Interviewer: A histidine sits among lysines and arginines on a largely helical patch of our target, the bacterial enamine deaminase RidA. The target sequence is: MFTLSYATPARVINLPKPNLPFSDGILVGNTLYVAGQNGMGANEKMVSGGIAPQTKMALSKIQKVVHEAGFRMKDVVSTTVYLSNMNDYQKMNTIYRRYFRNPTPTRVTVQVARLALNANIEISAIAVK

The 88-residue minibinder starts as: SEEDLAFIRKQAKIAQEKLKGATPFEKNEILEEFLAIVKKRLKDNGIEVDVDVNVDEDEAYFFDENSEILLKTDDANDIDWDKVIALL

A model of the two together, with the target as the first chain:
Amino acid sequence: MFTLSYATPARVINLPKPNLPFSDGILVGNTLYVAGQNGMGANEKMVSGGIAPQTKMALSKIQKVVHEAGFRMKDVVSTTVYLSNMNDYQKMNTIYRRYFRNPTPTRVTVQVARLALNANIEISAIAVK
Amino acid sequence: SEEDLAFIRKQAKIAQEKLKGATPFEKNEILEEFLAIVKKRLKDNGIEVDVDVNVDEDEAYFFDENSEILLKTDDANDIDWDKVIALL
Repeated sequence: MFTLSYATPARVINLPKPNLPFSDGILVGNTLYVAGQNGMGANEKMVSGGIAPQTKMALSKIQKVVHEAGFRMKDVVSTTVYLSNMNDYQKMNTIYRRYFRNPTPTRVTVQVARLALNANIEISAIAVK
Repeated sequence: SEEDLAFIRKQAKIAQEKLKGATPFEKNEILEEFLAIVKKRLKDNGIEVDVDVNVDEDEAYFFDENSEILLKTDDANDIDWDKVIALL
């Protein structure tokens, strides 16, 4: 009698950070799930300057997880953008386009009542090889 | 000035050495550090420069403040530093 395994092993990807109750990335098969990232820097402070620097930090952290998993930014197929203020939409887009080139991922952009740590933005992503 | 240019070329040489064997993530950090050091030196001399960089797949993209591409390199391991310095 042979033993069957039905679960694909998950590979955990974490950037250097405090012990938090979630992973920055989970790779299952050829699909990478990237946790929502905000503008908190390595010094554990939200970067100053509002939506533009916070968007840069959030996407830089997503890029770090993507690269650490052995993926490329072109492998990102879907992003979800959460804004605390939809008036930030155009300024967010200005920074966002630095990180994605054709073909660009699908995207949802929504305003929420409040984000964790009073962030201006949080972005999650899914990448597929 | 000639002193600023010499400083910038020294920092470019340091960055080029660090790029050897670097991962795409490390290349991104190396080039961001280069720009930060040079911008600080130029700002201390009264010159504001609005250039930023992103590296993916060994390609480096240099952007202005509106995220328009000022320069794209095909190989972040072999950057044409004269072109990069000309942006500064």

How do they meet?

Designer: All structures and outcomes here are computed predictions, plausible but unconfirmed by measurement. That histidine is the target's His67. The binder's second helix lies against target Lys64, its first strand reaches Lys56, Gln63 and His67, and its second strand and the following loop cover Arg98. Each mutant is compared with the best design so far, the template.

Interviewer: Does F25N bring about stronger binding than the starting design's?

Designer: Yes, much stronger binding is predicted. On the binder's second helix, Phe25 simply rests against target Lys64. Asn25 keeps that contact, touches His67, and hydrogen-bonds to the target's Lys64 backbone, His67 and Glu68. A small amide apparently suits this polar surface better than an aromatic ring. Although binder Glu57 loses target Lys74, this becomes the template.

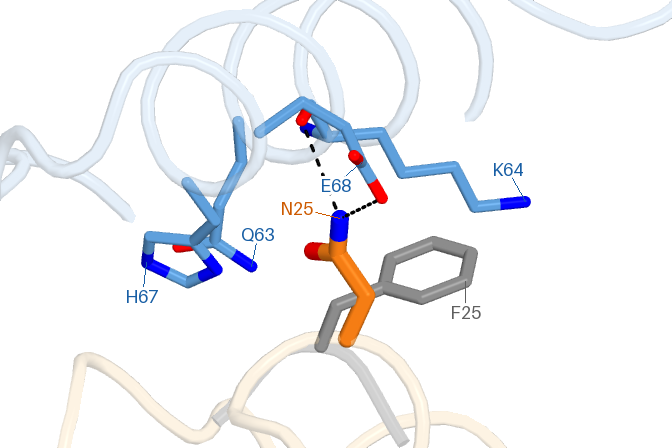
F25N is shown with the old side chain gray, the new one orange, and target Gln63, Lys64, His67 and Glu68 blue. Dashes in these pictures mark polar contacts in a single prediction; the text goes by what most predictions agree on, which may be fewer bonds.

Interviewer: Would you call D64N+S67G a stronger or weaker binder?

Designer: Far weaker, by prediction. In the binder's loop, Asp64 makes a backbone hydrogen bond to target Arg98, while Ser67 nestles against Thr94, Arg97 and Arg98, hydrogen-bonding to Arg98 and the Thr94 backbone. Both replacements only graze the target. Losing the hydroxyl or the charge could each contribute.

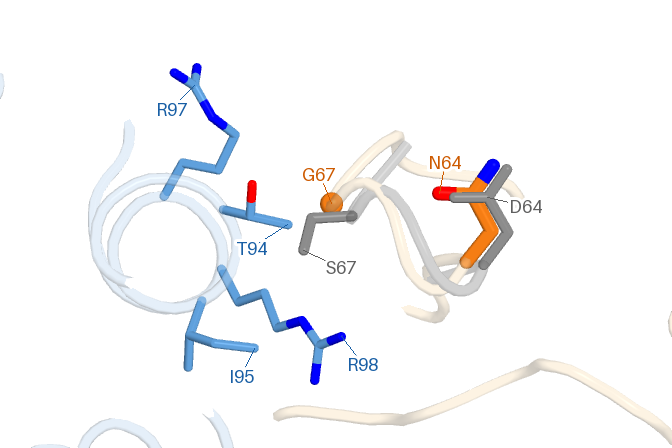
D64N+S67G is shown beside target Thr94, Ile95, Arg97 and Arg98.

Interviewer: Would P24D+E65R lose grip on the target?

Designer: No, its modelled grip tightens. Asp24, in the binder's second helix, leans on target His67 as proline did, and loop position 65 still only brushes target Thr94 and Arg98. Binder Glu57 regains its salt bridge to Lys74, while Ser67 loses contact with Arg97. These shifts don't clearly explain the gain or single out either mutation. Both are carried forward.

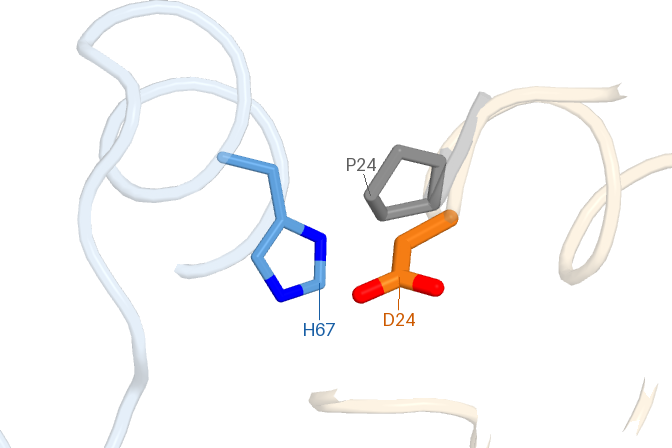
P24D is shown beside target His67.

Interviewer: I'm curious whether D4N+E57D leaves the target more firmly bound than the template does.

Designer: Yes, more firmly, in the prediction. Position 4, in the binder's first helix, has no lasting target contact either way. In the loop after the first strand, the shorter Asp57 keeps the salt bridge to target Arg72 but gives up Lys74, and binder Ser67 touches Arg97 again. The source of the benefit is unclear, and both mutations join the template.

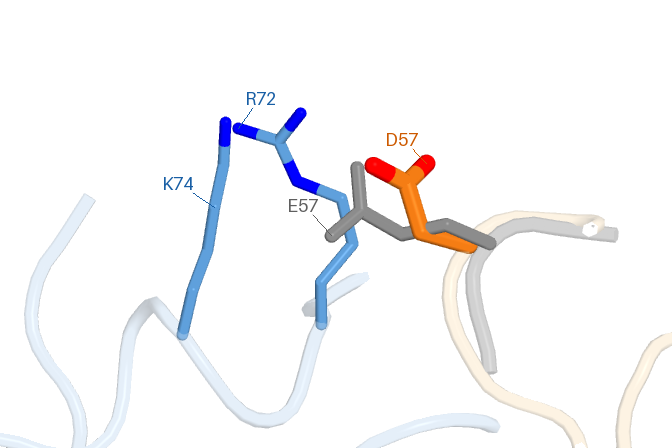
E57D is shown with target Arg72 and Lys74.

Interviewer: What happens to binding when the binder carries N25D+Y61D?

Designer: It is predicted to deteriorate sharply. In the template, Asn25 hydrogen-bonds to target Lys64 and His67, and Tyr61, on the second strand, lies against target Arg101. The mutant cannot be placed reliably, so its contacts are unknown. Aspartate lacks asparagine's hydrogen-bond donor, which may matter, but either mutation could be responsible.

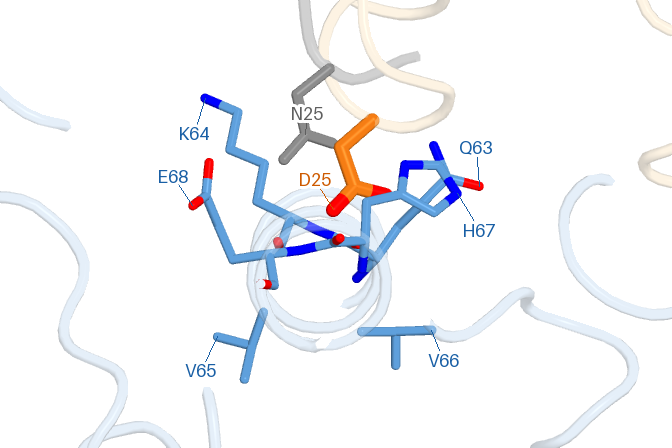
N25D is laid onto the earlier design's pose beside target residues Gln63 through Glu68.

Interviewer: For binding, is N25Q an upgrade or a downgrade?

Designer: A large predicted downgrade. Glutamine still touches target Lys64 and hydrogen-bonds to His67, but loses the bond to the Lys64 backbone and the packing against His67. The amide is the same, so one extra methylene probably spoils its placement.

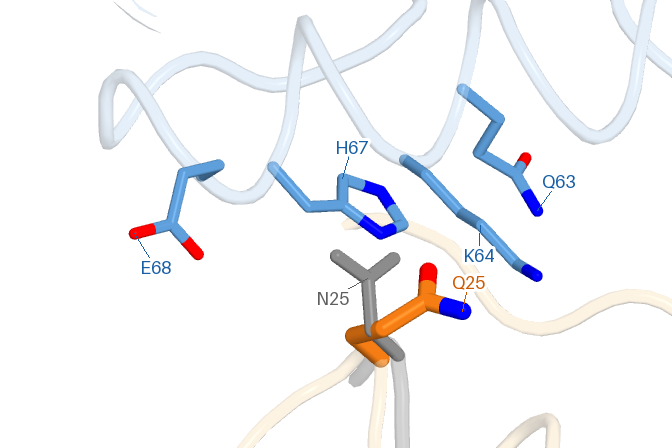
N25Q is shown with target Gln63, Lys64, His67 and Glu68.

Interviewer: Does Y61V bring about stronger binding than the template's?

Designer: No, predicted binding about matches it. Valine on the second strand gives up tyrosine's contact with target Arg101, suggesting that this contact contributes little. The template keeps Tyr61.

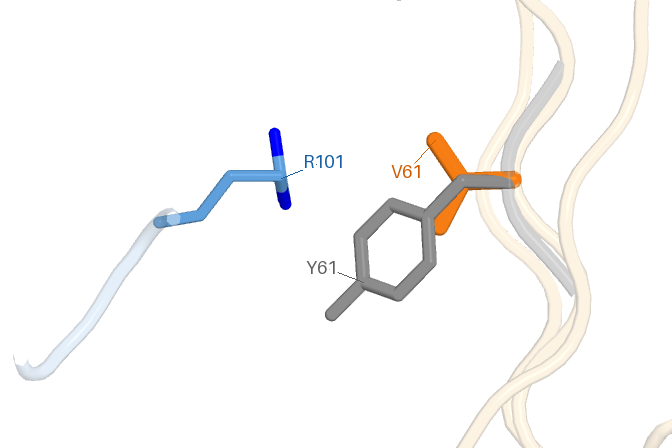
Y61V is shown beside target Arg101.

Interviewer: Would N25H make a stronger or weaker binder?

Designer: Weaker, as modelled. Histidine stays against target Lys64 but forms neither of asparagine's hydrogen bonds. Its ring can donate and accept them, but presumably holds its nitrogens in unsuitable places here.

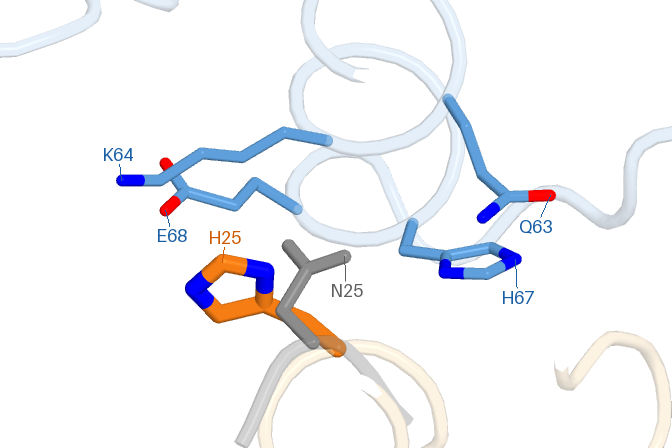
N25H is shown with target Gln63, Lys64, His67 and Glu68.

Interviewer: Would N25S+E68K lose grip?

Designer: Yes, its grip is expected to loosen. Ser25 only skims target Lys64, His67 and Glu68, and is probably too short for asparagine's hydrogen bonds. The binder's own Glu68, in a loop, loses its faint contact with target Arg97 on becoming lysine. Binder Arg65 gains a backbone hydrogen bond to Arg98. The two mutations' effects cannot be separated.

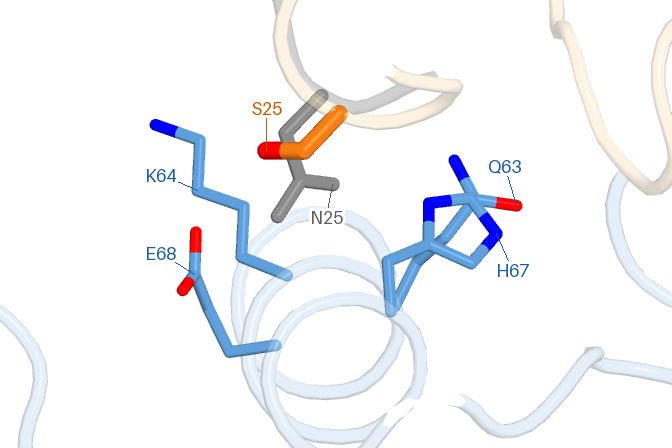
N25S is shown with target Gln63, Lys64, His67 and Glu68.

Interviewer: I'd like your view on whether D24E+E29D holds the target more firmly.

Designer: No, about as firmly, by prediction. Both sit in the binder's second helix. Glu24 touches target His67 as aspartate did, and Asp29 turns a marginal contact with target Lys64 into a salt bridge. Surface salt bridges often earn little because water competes for the charges, which may apply here. The template stays.

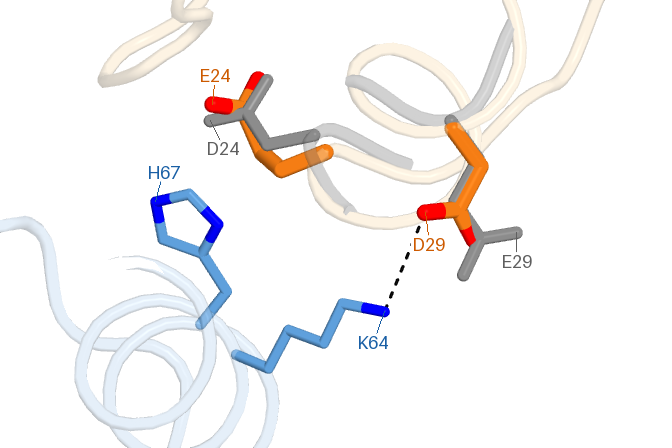
D24E+E29D is shown beside target Lys64 and His67.

Interviewer: What happens to binding with D52N?

Designer: Computed binding deteriorates greatly. Asp52, on the binder's first strand, forms salt bridges with both target Lys56 and Arg98. Asparagine holds neither, and binder Ser67 also stops packing against Thr94. With size almost unchanged, the missing negative charge is the likely cause.

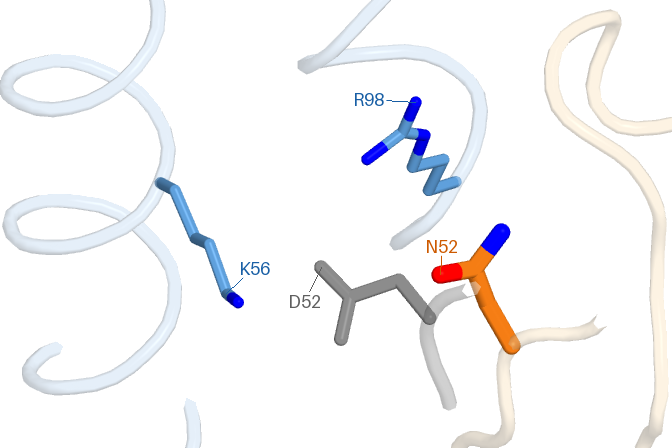
D52N is shown with target Lys56 and Arg98.

Interviewer: Is N25E+D52N an upgrade or a downgrade?

Designer: A steep downgrade in predicted binding. Glu25 retains the packing and the hydrogen bond to target His67, but not the bond to the Lys64 backbone. Asn52 touches Arg98 with neither salt bridge. Elsewhere, binder Glu32 pairs with target Lys56, and binder Asp64 loses its backbone bond to Arg98. D52N is very costly alone, so glutamate's share is uncertain.

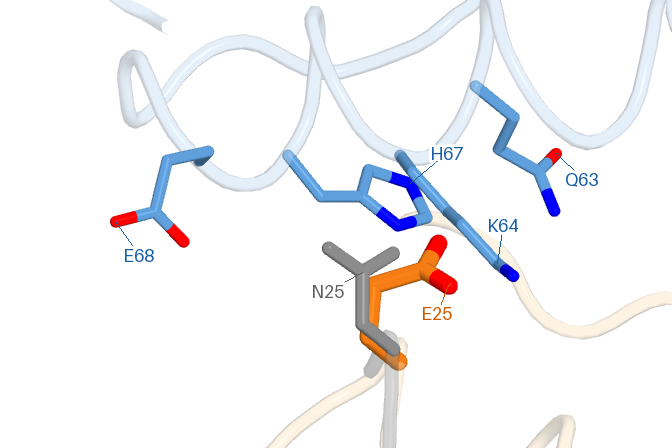
N25E is shown with target Gln63, Lys64, His67 and Glu68.

Interviewer: Does E32A+S67T bring about stronger binding?

Designer: No, predicted binding weakens. Alanine removes a glancing contact between the binder's second helix and target Lys56. Thr67 preserves serine's contacts with target Thr94, Arg97 and Arg98, and binder Arg65 adds a backbone bond to Arg98. The contacts leave this decline unexplained.

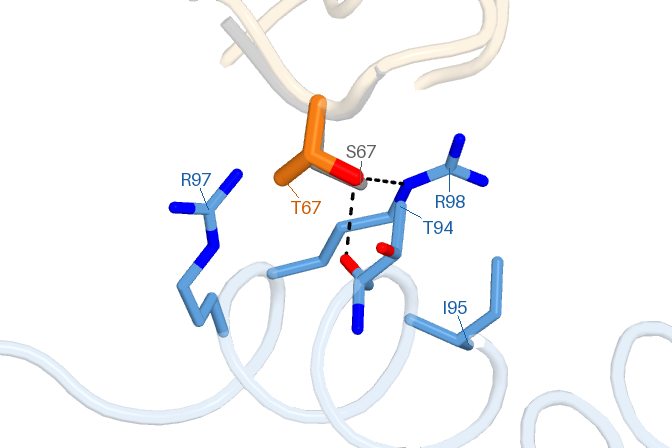
S67T is shown beside target Thr94, Ile95, Arg97 and Arg98.

Interviewer: Would you call E32D+N54Y stronger or weaker?

Designer: Much weaker, as computed. Asn54, on the binder's first strand, hydrogen-bonds to target Gln63 and rests against Tyr99. Tyrosine touches both, but trades the Gln63 bond for one to the Tyr99 backbone. Binder Asp32 loses glutamate's light touch on Lys56. The bulky ring may fit poorly, though neither mutation is tested alone.

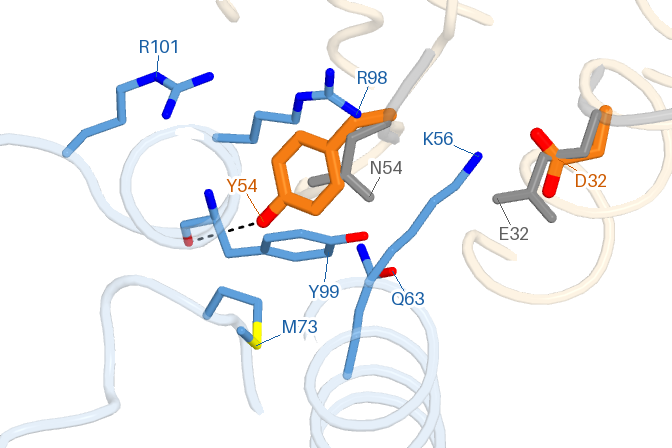
E32D+N54Y is shown with target residues including Lys56, Gln63 and Tyr99.

Interviewer: Would S67D lose grip on the target?

Designer: Yes, its modelled grip loosens greatly. Aspartate keeps only the contact with target Arg97, losing serine's hydrogen bonds to Arg98 and the Thr94 backbone. An acid might seem suited to nearby arginines, but it cannot donate a hydrogen bond to a backbone carbonyl, which is probably the hydroxyl's job.

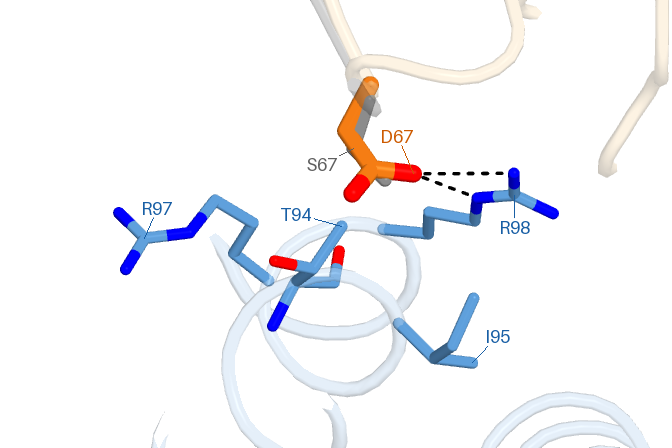
S67D is shown beside target Thr94, Ile95, Arg97 and Arg98.

Interviewer: I wonder whether V55I+E68V leaves the target more firmly bound.

Designer: No, far less firmly, by prediction. In the template, Val55 on the first strand hardly reaches target Gln63 and His67, and the binder's Glu68 just brushes Arg97. No trustworthy arrangement emerges for the mutant complex, and such faint contacts don't account for so large a loss.

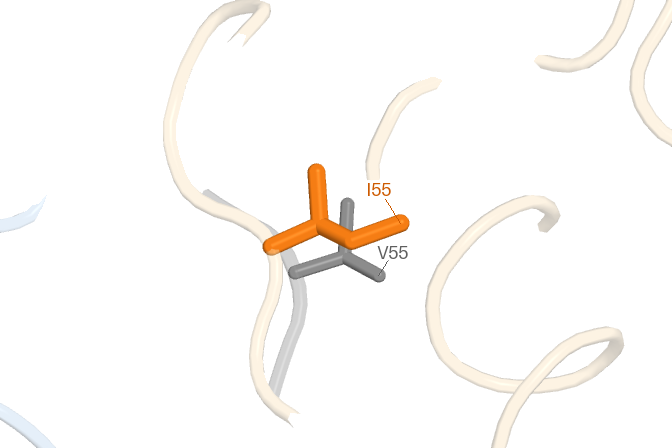
V55I is shown with no target residue near enough to draw.

Interviewer: Which design is best overall?

Designer: The one carrying D4N+P24D+F25N+E57D+E65R. It is predicted to bind far better than the starting design, with a confidently modelled interface. Its sequence is: SEENLAFIRKQAKIAQEKLKGATDNEKNEILEEFLAIVKKRLKDNGIEVDVDVNVDDDEAYFFDRNSEILLKTDDANDIDWDKVIALL

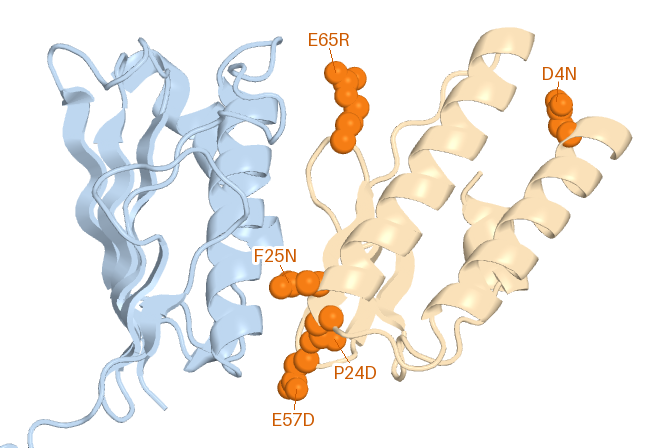
The whole final complex is shown with the target pale blue, the binder pale orange, and side chains that differ from the start as orange spheres.

Interviewer: So what does this target want from a binder?

Designer: The predictions favor short, precisely placed polar side chains, most clearly at three binder positions. Asn25 offers an amide of suitable reach to the target's Lys64 backbone and His67. Asp52 sets a negative charge between target Lys56 and Arg98. Ser67 presents a small hydroxyl to Arg98 and the Thr94 backbone.

Around them, binder Asn54 bonds to target Gln63, Asp56 to His67 and the Met73 backbone, and Asp57 to Arg72, while binder Phe63 and the Asp64 backbone meet Arg98. Their individual importance is untested. Position 61 tolerates valine, and positions 24 and 29 tolerate a joint exchange of acids.

The predictions argue against longer or ring-shaped side chains at 25, neutralizing 52, and placing an acid at 67. Less certainly, because the evidence comes from paired mutations, they disfavor serine or acids at 25, glycine at 67, and bulk at 54. Even on this positively charged site, they favor preserving the hydrogen bonds to the target's backbone over adding negative charge in their place.